# Fitting a nanobody to a PepSY domain, one swap at a time

A β-sheet surface poses an awkward chemical problem: greasy side chains that are best shielded from water sit beside polar groups that need hydrogen-bond partners. This site, on a PepSY domain-containing protein from Paenibacillus, mixed both kinds across its strands and neighbouring loops. All structures and outcomes here came from a structure prediction model, and none was tested experimentally.

Target: MSELRKEVTEEEVKQIALQHIAQNPSNTFNYHFMSINKSINRYPCWSVIFETRTFNGDLVDGPLVLGIDEYGEIIFIG

Starting nanobody (VHH): QVQLQESGGGLVQAGGSLRLSCAAAGRTDSIDAMGWFRQAPGKEREFVGTMRWGDGNTYYADSVKGRFIISRDNAKNTVYLQMNSLKPEDTAVYYCAAIVFVRSRLVFEFYWGQGTQVTVSS

Structure prediction before any mutation:
Amino acid sequence: MSELRKEVTEEEVKQIALQHIAQNPSNTFNYHFMSINKSINRYPCWSVIFETRTFNGDLVDGPLVLGIDEYGEIIFIG
Amino acid sequence: QVQLQESGGGLVQAGGSLRLSCAAAGRTDSIDAMGWFRQAPGKEREFVGTMRWGDGNTYYADSVKGRFIISRDNAKNTVYLQMNSLKPEDTAVYYCAAIVFVRSRLVFEFYWGQGTQVTVSS
């Protein structure tokens, strides 16, 4: 009998994204959480959006976007 | 809209190798990543690996790291999956995907190929 894979919650997705940011700091930019969204399609995917700022606080062209699937896998960083 | 065409699936013995190809056509200028997903019988579709299209940076599922390699042909809008050291657990239908981040809605959209069967015998 197969077990169902546990889907991640919105809060868990946010924490996965924040943990990734903490583990992979930029030498150039600070990232600040902006928003989290989910699309529904054949492979549902969360988008977690971060503002990109210089260390002086200037907003730069961005944002940084993480794509995280329903099972917590990071599938896109951009 | 993006049209994807996979090829290269087949039957291979455990320990063997296969190379899958996926060609993209249509509105390819908006693609943010291309990659591979797979679905074994009775299981949900799972992530295998993706390549960010702008710089070629790759991300892999832990189960395939070190064995599977994503590459591309810049001139042809084509992504490849080189599968080495294949195991029976790798048996699945492999799907190519094109991934687009839609800035107006801040969500990802996926475009899928038809799938290609990979069967790994012991």

Numbering runs sequentially along each chain, without an antibody scheme. Each step made one swap in the nanobody and was compared with the parent sequence, meaning the best design up to that point.

## Step 1: D32→N

With D32→N in CDR1, the modelled interaction got much weaker. The aspartate had rested against target F76, but asparagine kept no steady contact. The binder's R52 reached target G78, while its L106 and F108 lost backbone hydrogen bonds to target S47 and S39, respectively. Removing the charge may have shifted how the loops sat.

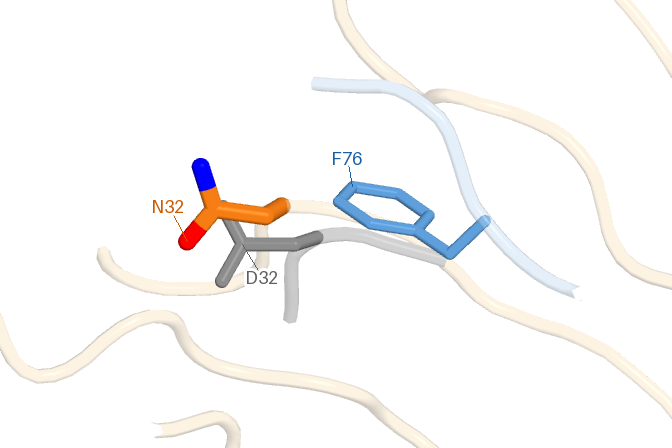
D32→N beside target F76, with the old side chain in gray, the new one in orange and the target in blue. The close-ups each come from a single predicted structure, whose polar contacts are dashed; the text goes by what most predictions agree on, which may be fewer bonds.

## Step 2: V107→T

V107→T in CDR3 left the modelled interaction about the same. Threonine has nearly the shape of valine, and it lay against target S39 just as valine had. Next door, binder F108 gained a backbone hydrogen bond to target N41 and lost contact with L66. The hydroxyl seemed tolerable, but the parent sequence stayed.

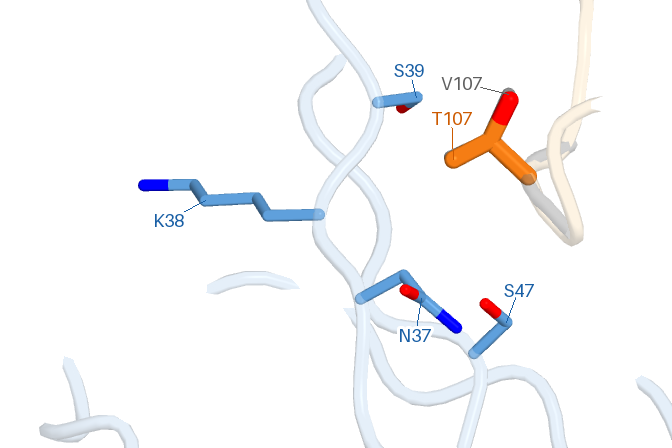
V107→T with target N37, K38, S39 and S47.

## Step 3: L106→I

L106→I, also in CDR3, weakened the modelled interaction sharply. Leucine's backbone had hydrogen-bonded to target N37 and S47. Isoleucine touched target I49 instead, and binder F108 lost its backbone bond to S39 as well. Moving the side-chain branch next to the main chain probably disturbed the loop's alignment with the target strands.

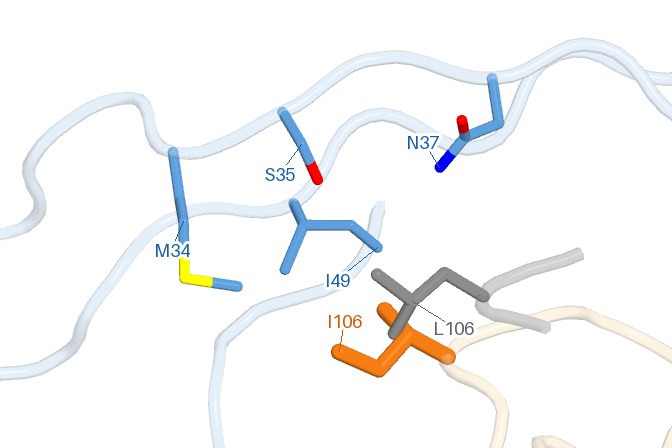
L106→I with target M34, S35, N37 and I49.

## Step 4: V102→R

After V102→R, the modelled interaction was essentially unchanged. Neither residue at this CDR3 position made steady contact with the target, which probably left room for a long, charged side chain. A salt bridge appeared elsewhere, between binder K43 and target E3, without evident benefit. The swap was not kept.

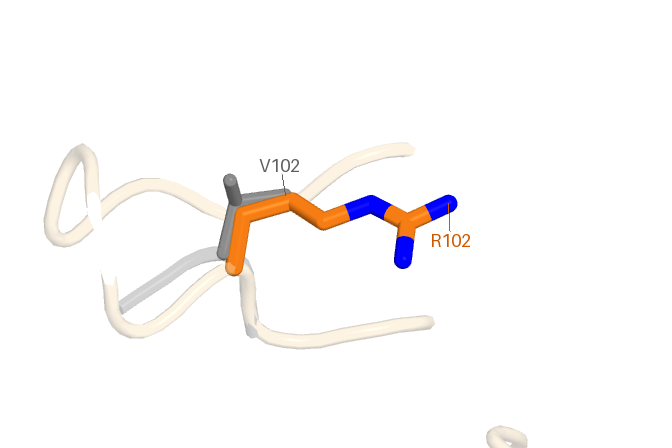
V102→R, with no target residue close enough to be drawn.

## Step 5: F110→N

F110→N made the modelled interaction far weaker. This CDR3 ring had nestled against target Y43, C45 and I75, and with asparagine the model could not place the binder reliably. A small polar amide was presumably a poor cover for that largely hydrophobic patch.

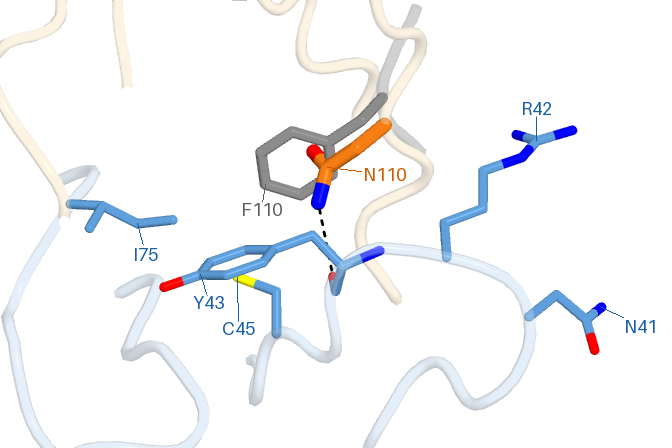
F110→N with target N41, R42, Y43, C45 and I75.

## Step 6: R103→N

The modelled interaction also got much weaker with R103→N in CDR3. The arginine had no steady target partner, yet replacing it left the binding pose uncertain. The contacts did not explain this result.

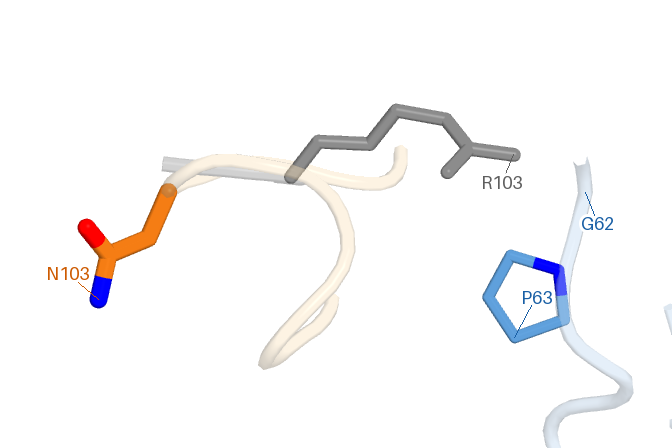
R103→N near target G62 and P63.

## Step 7: F108→D

F108→D in CDR3 greatly weakened the modelled interaction. Phenylalanine had spread across target C45, S47, V65, L66, G67 and F76, with its backbone hydrogen-bonded to S39. Aspartate gave no trustworthy pose. Burying a carboxylate is costly without good polar partners, and this mostly nonpolar hollow probably could not repay the cost.

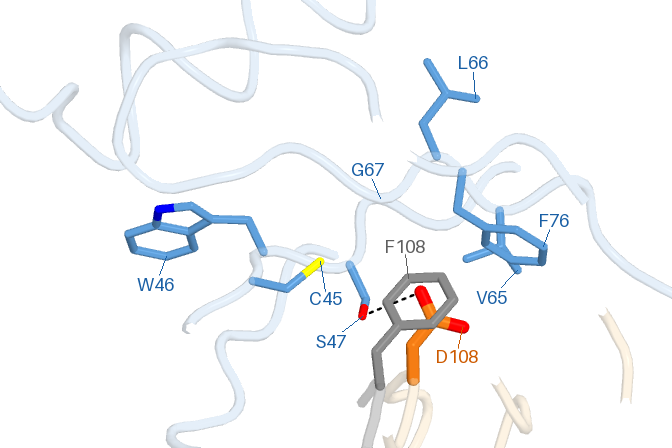
F108→D among target C45, W46, S47, V65, L66, G67 and F76.

## Step 8: F108→L

With F108→L, the modelled interaction got stronger. Leucine touched less of the target than the ring had, but it kept V65, F76 and the backbone bond to S39. It also made a backbone bond to S47, as binder L106 lost its own.

Binder F101 reached target P63, L106 reached M34 and R45 met R42, although binder R52 and F110 let go of target F76 and Y43, respectively. A smaller hydrophobe may have let CDR3 settle more comfortably. This design became the parent sequence.

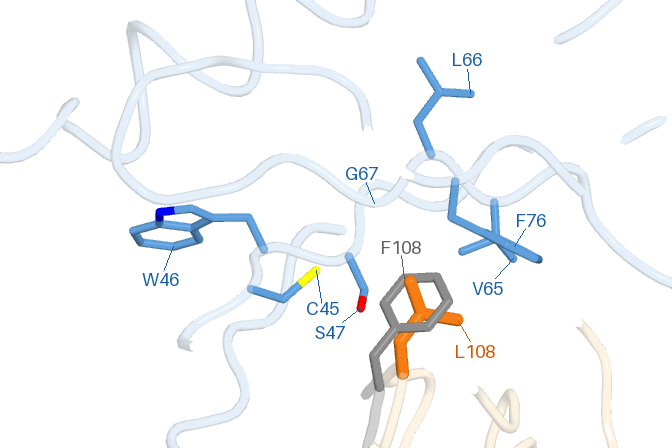
F108→L among target C45, W46, S47, V65, L66, G67 and F76.

## Step 9: Y59→H

Y59→H in CDR2 made no real difference to the modelled interaction. Tyrosine had leaned on target I77, whereas histidine hydrogen-bonded to the backbone of target I74. The new polar contact apparently just offset the lost packing, so tyrosine stayed.

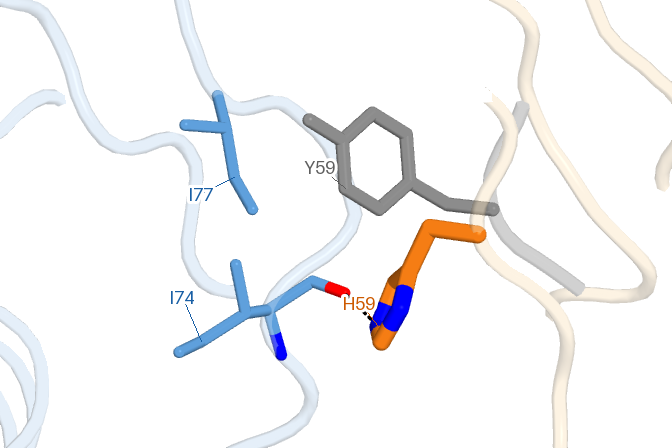
Y59→H with target I74 and I77.

## Step 10: V107→S

V107→S weakened the modelled interaction. In the parent sequence, valine lay against target N37 and S39, while serine only grazed S47. Both neighbours suffered: binder L106 lost target I49, and L108 lost its backbone bond to S39. Binder R45 also left target R42. Since threonine had been tolerated, the likely problem was the loss of a β-branched shape rather than the hydroxyl.

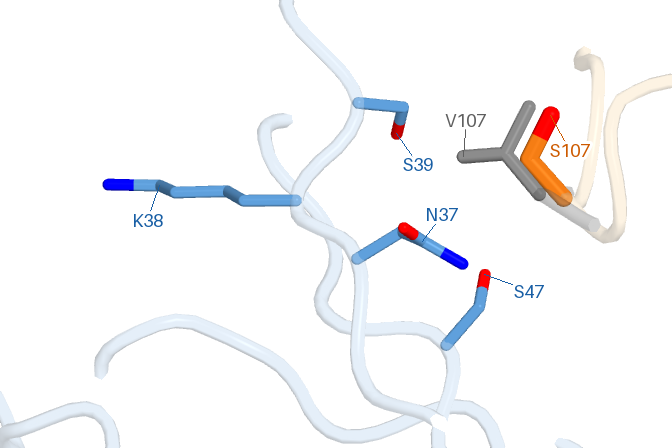
V107→S with target N37, K38, S39 and S47.

## Step 11: L108→V

Shortening the side chain with L108→V gave a weaker modelled interaction. Valine kept target F76 and the backbone bond to S47, but lost V65 and the bond to S39. Binder R45 and W112 both parted from target R42. Valine was probably too short to span the hollow as leucine did.

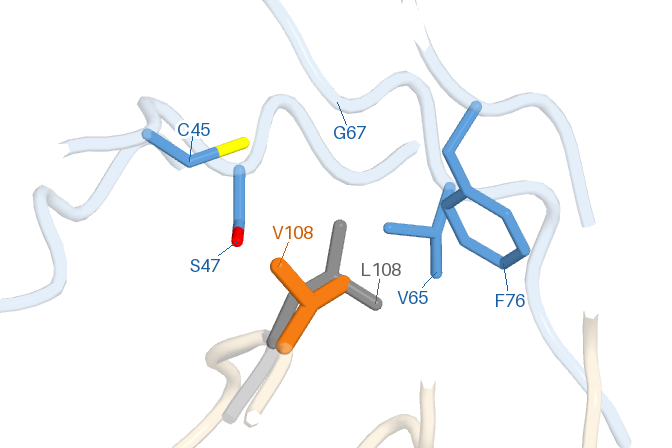
L108→V with target C45, S47, V65, G67 and F76.

## Step 12: F101→S

On making F101→S in CDR3, the modelled interaction became far weaker. The ring had covered target I49, P63 and V65, an entirely nonpolar cluster, and with serine the model found no convincing placement. That pointed to F101 as a hydrophobic anchor that a small polar residue could not replace.

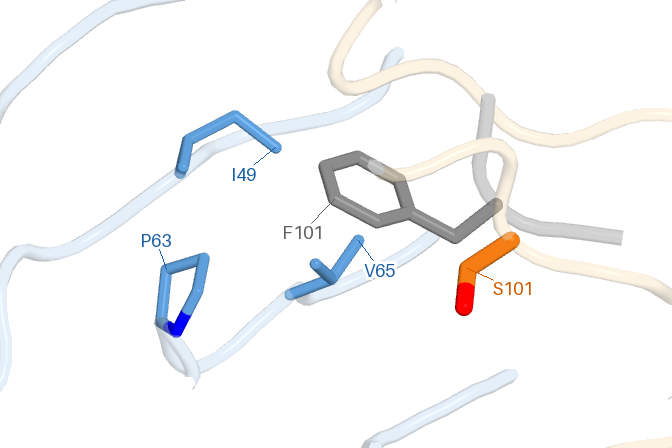
F101→S with target I49, P63 and V65.

## Step 13: R52→M

R52→M in CDR2 strengthened the modelled interaction. Arginine had hydrogen-bonded to the backbone of target I77. Methionine gave up that bond and lay against both F76 and I77, while binder R45 lost contact with target R42. A flexible, uncharged chain plausibly suited these greasy residues better than a charged group that prefers water. The parent sequence now carried F108→L/R52→M.

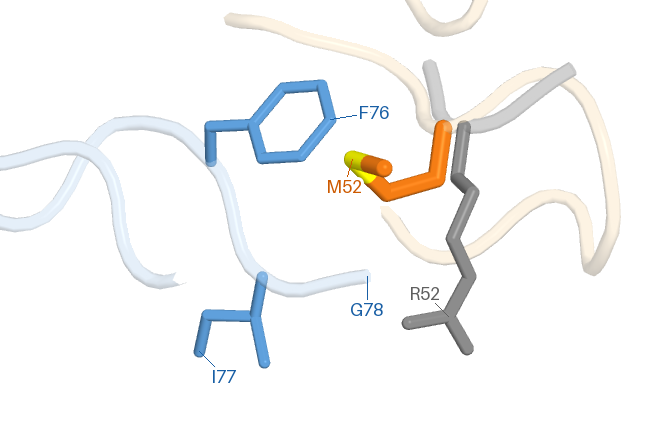
R52→M with target F76, I77 and G78.

## Step 14: A33→V

The modelled interaction got weaker with A33→V in CDR1. Both side chains touched target F76, but the contacts around them shifted. Binder L108 lost target V65 and its backbone bond to S47, which passed to L106. Binder V107 moved from target N37 to S39, and binder F47 picked up E73. The added bulk may have nudged CDR3 out of its preferred seat.

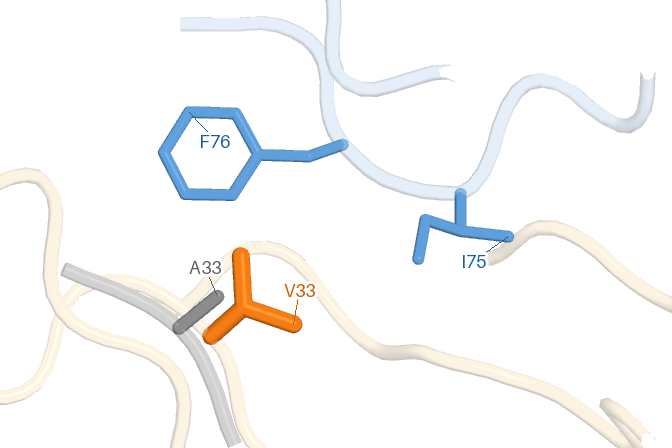
A33→V with target I75 and F76.

## Step 15: L108→G

L108→G left the modelled interaction much weaker. Glycine retained the backbone bond to target S47, but the bond to S39 and the contacts with V65 and F76 disappeared. Binder D32 and A33 came off target F76 too. An empty hollow and a floppier loop could both have contributed.

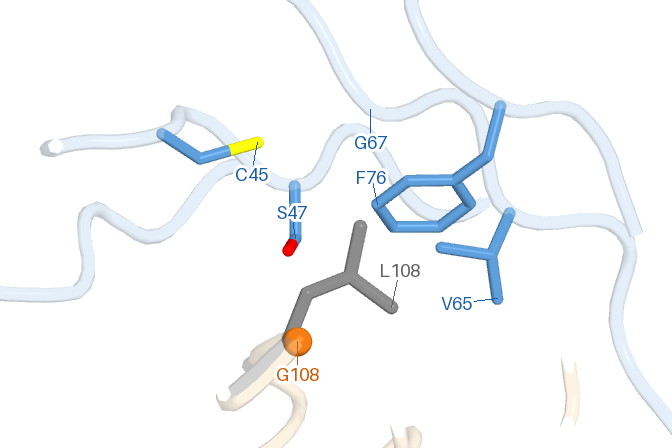
L108→G with target C45, S47, V65, G67 and F76.

## Step 16: Y59→L

Y59→L produced a stronger modelled interaction. Where tyrosine had touched only target I77, leucine fitted along I74, I75, F76 and I77. A branched aliphatic group seemed to match this hydrophobic stretch better than either the tyrosine or the histidine ring. The swap joined the parent sequence.

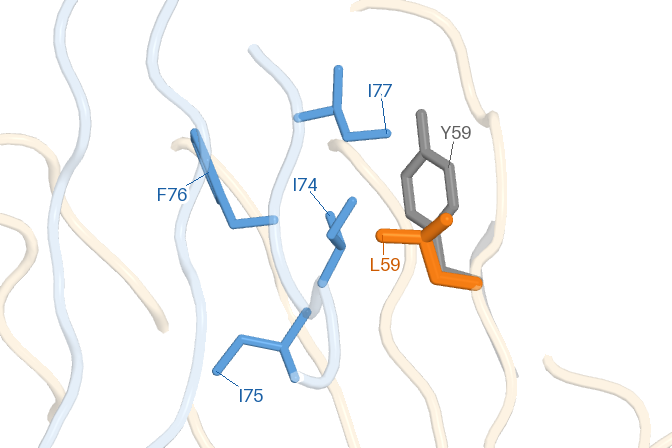
Y59→L with target I74, I75, F76 and I77.

## Step 17: R103→F

With R103→F, the modelled interaction weakened greatly. Arginine had only brushed target D61, G62 and P63, and phenylalanine found no steady partner. Binder F101 traded target I49 for F76, and V107 gained S39, while binder F37 and I99 lost target I75 and F76, respectively.

Both a polar and an aromatic replacement had now fared badly here. Arginine may have supported the loop's shape or been loosely attracted to target D61, but its slight contacts did not establish a cause.

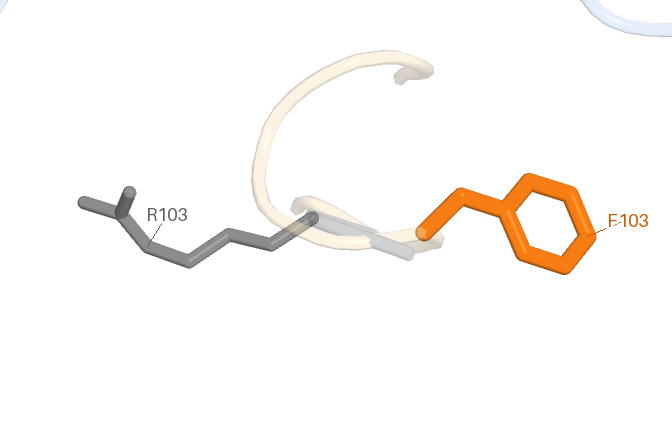
R103→F, with the old binder laid onto the new pose and no target residue close enough to be drawn.

## The resulting design

The best design came from step 16 and carried F108→L/R52→M/Y59→L. Its modelled interaction was far stronger than that of the starting nanobody, and the interface was predicted with confidence.

Final nanobody: QVQLQESGGGLVQAGGSLRLSCAAAGRTDSIDAMGWFRQAPGKEREFVGTMMWGDGNTLYADSVKGRFIISRDNAKNTVYLQMNSLKPEDTAVYYCAAIVFVRSRLVLEFYWGQGTQVTVSS

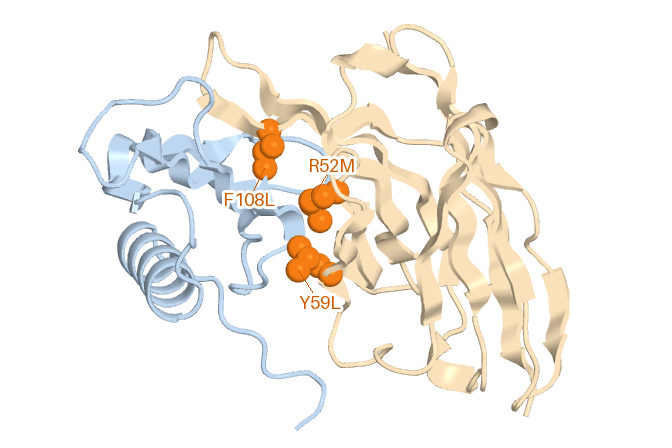
The whole final complex, with the target in pale blue, the binder in pale orange and the side chains that differ from the start as orange spheres.

## What this target wants from a binder

The predictions favored well-sized hydrophobic side chains on a CDR3 held to the target by backbone hydrogen bonds. At binder position 108, leucine did best, reaching target V65 and F76 while its backbone bonded to S39 and S47. Phenylalanine and valine were poorer fits, and glycine and aspartate were much poorer. The binder's aromatic F101 covered target I49, P63 and V65, and its F110 covered C45 and I75. Small polar replacements fared badly at both.

Along target I74 to I77, the predictions favored flexible or branched nonpolar chains in CDR2, namely methionine at 52 and leucine at 59. In CDR1, they favored keeping D32 and the small A33 beside target F76. In CDR3, they preferred leucine to isoleucine at 106 and a β-branched residue at 107.

The swaps to avoid were those that put charge into the hydrophobic hollow, shrank its occupant too far, or loosened the backbone bonds to target N37, S39 and S47. Little direct contact did not make a position safe to change: binder V102 tolerated arginine, but the predictions strongly favored leaving R103 alone.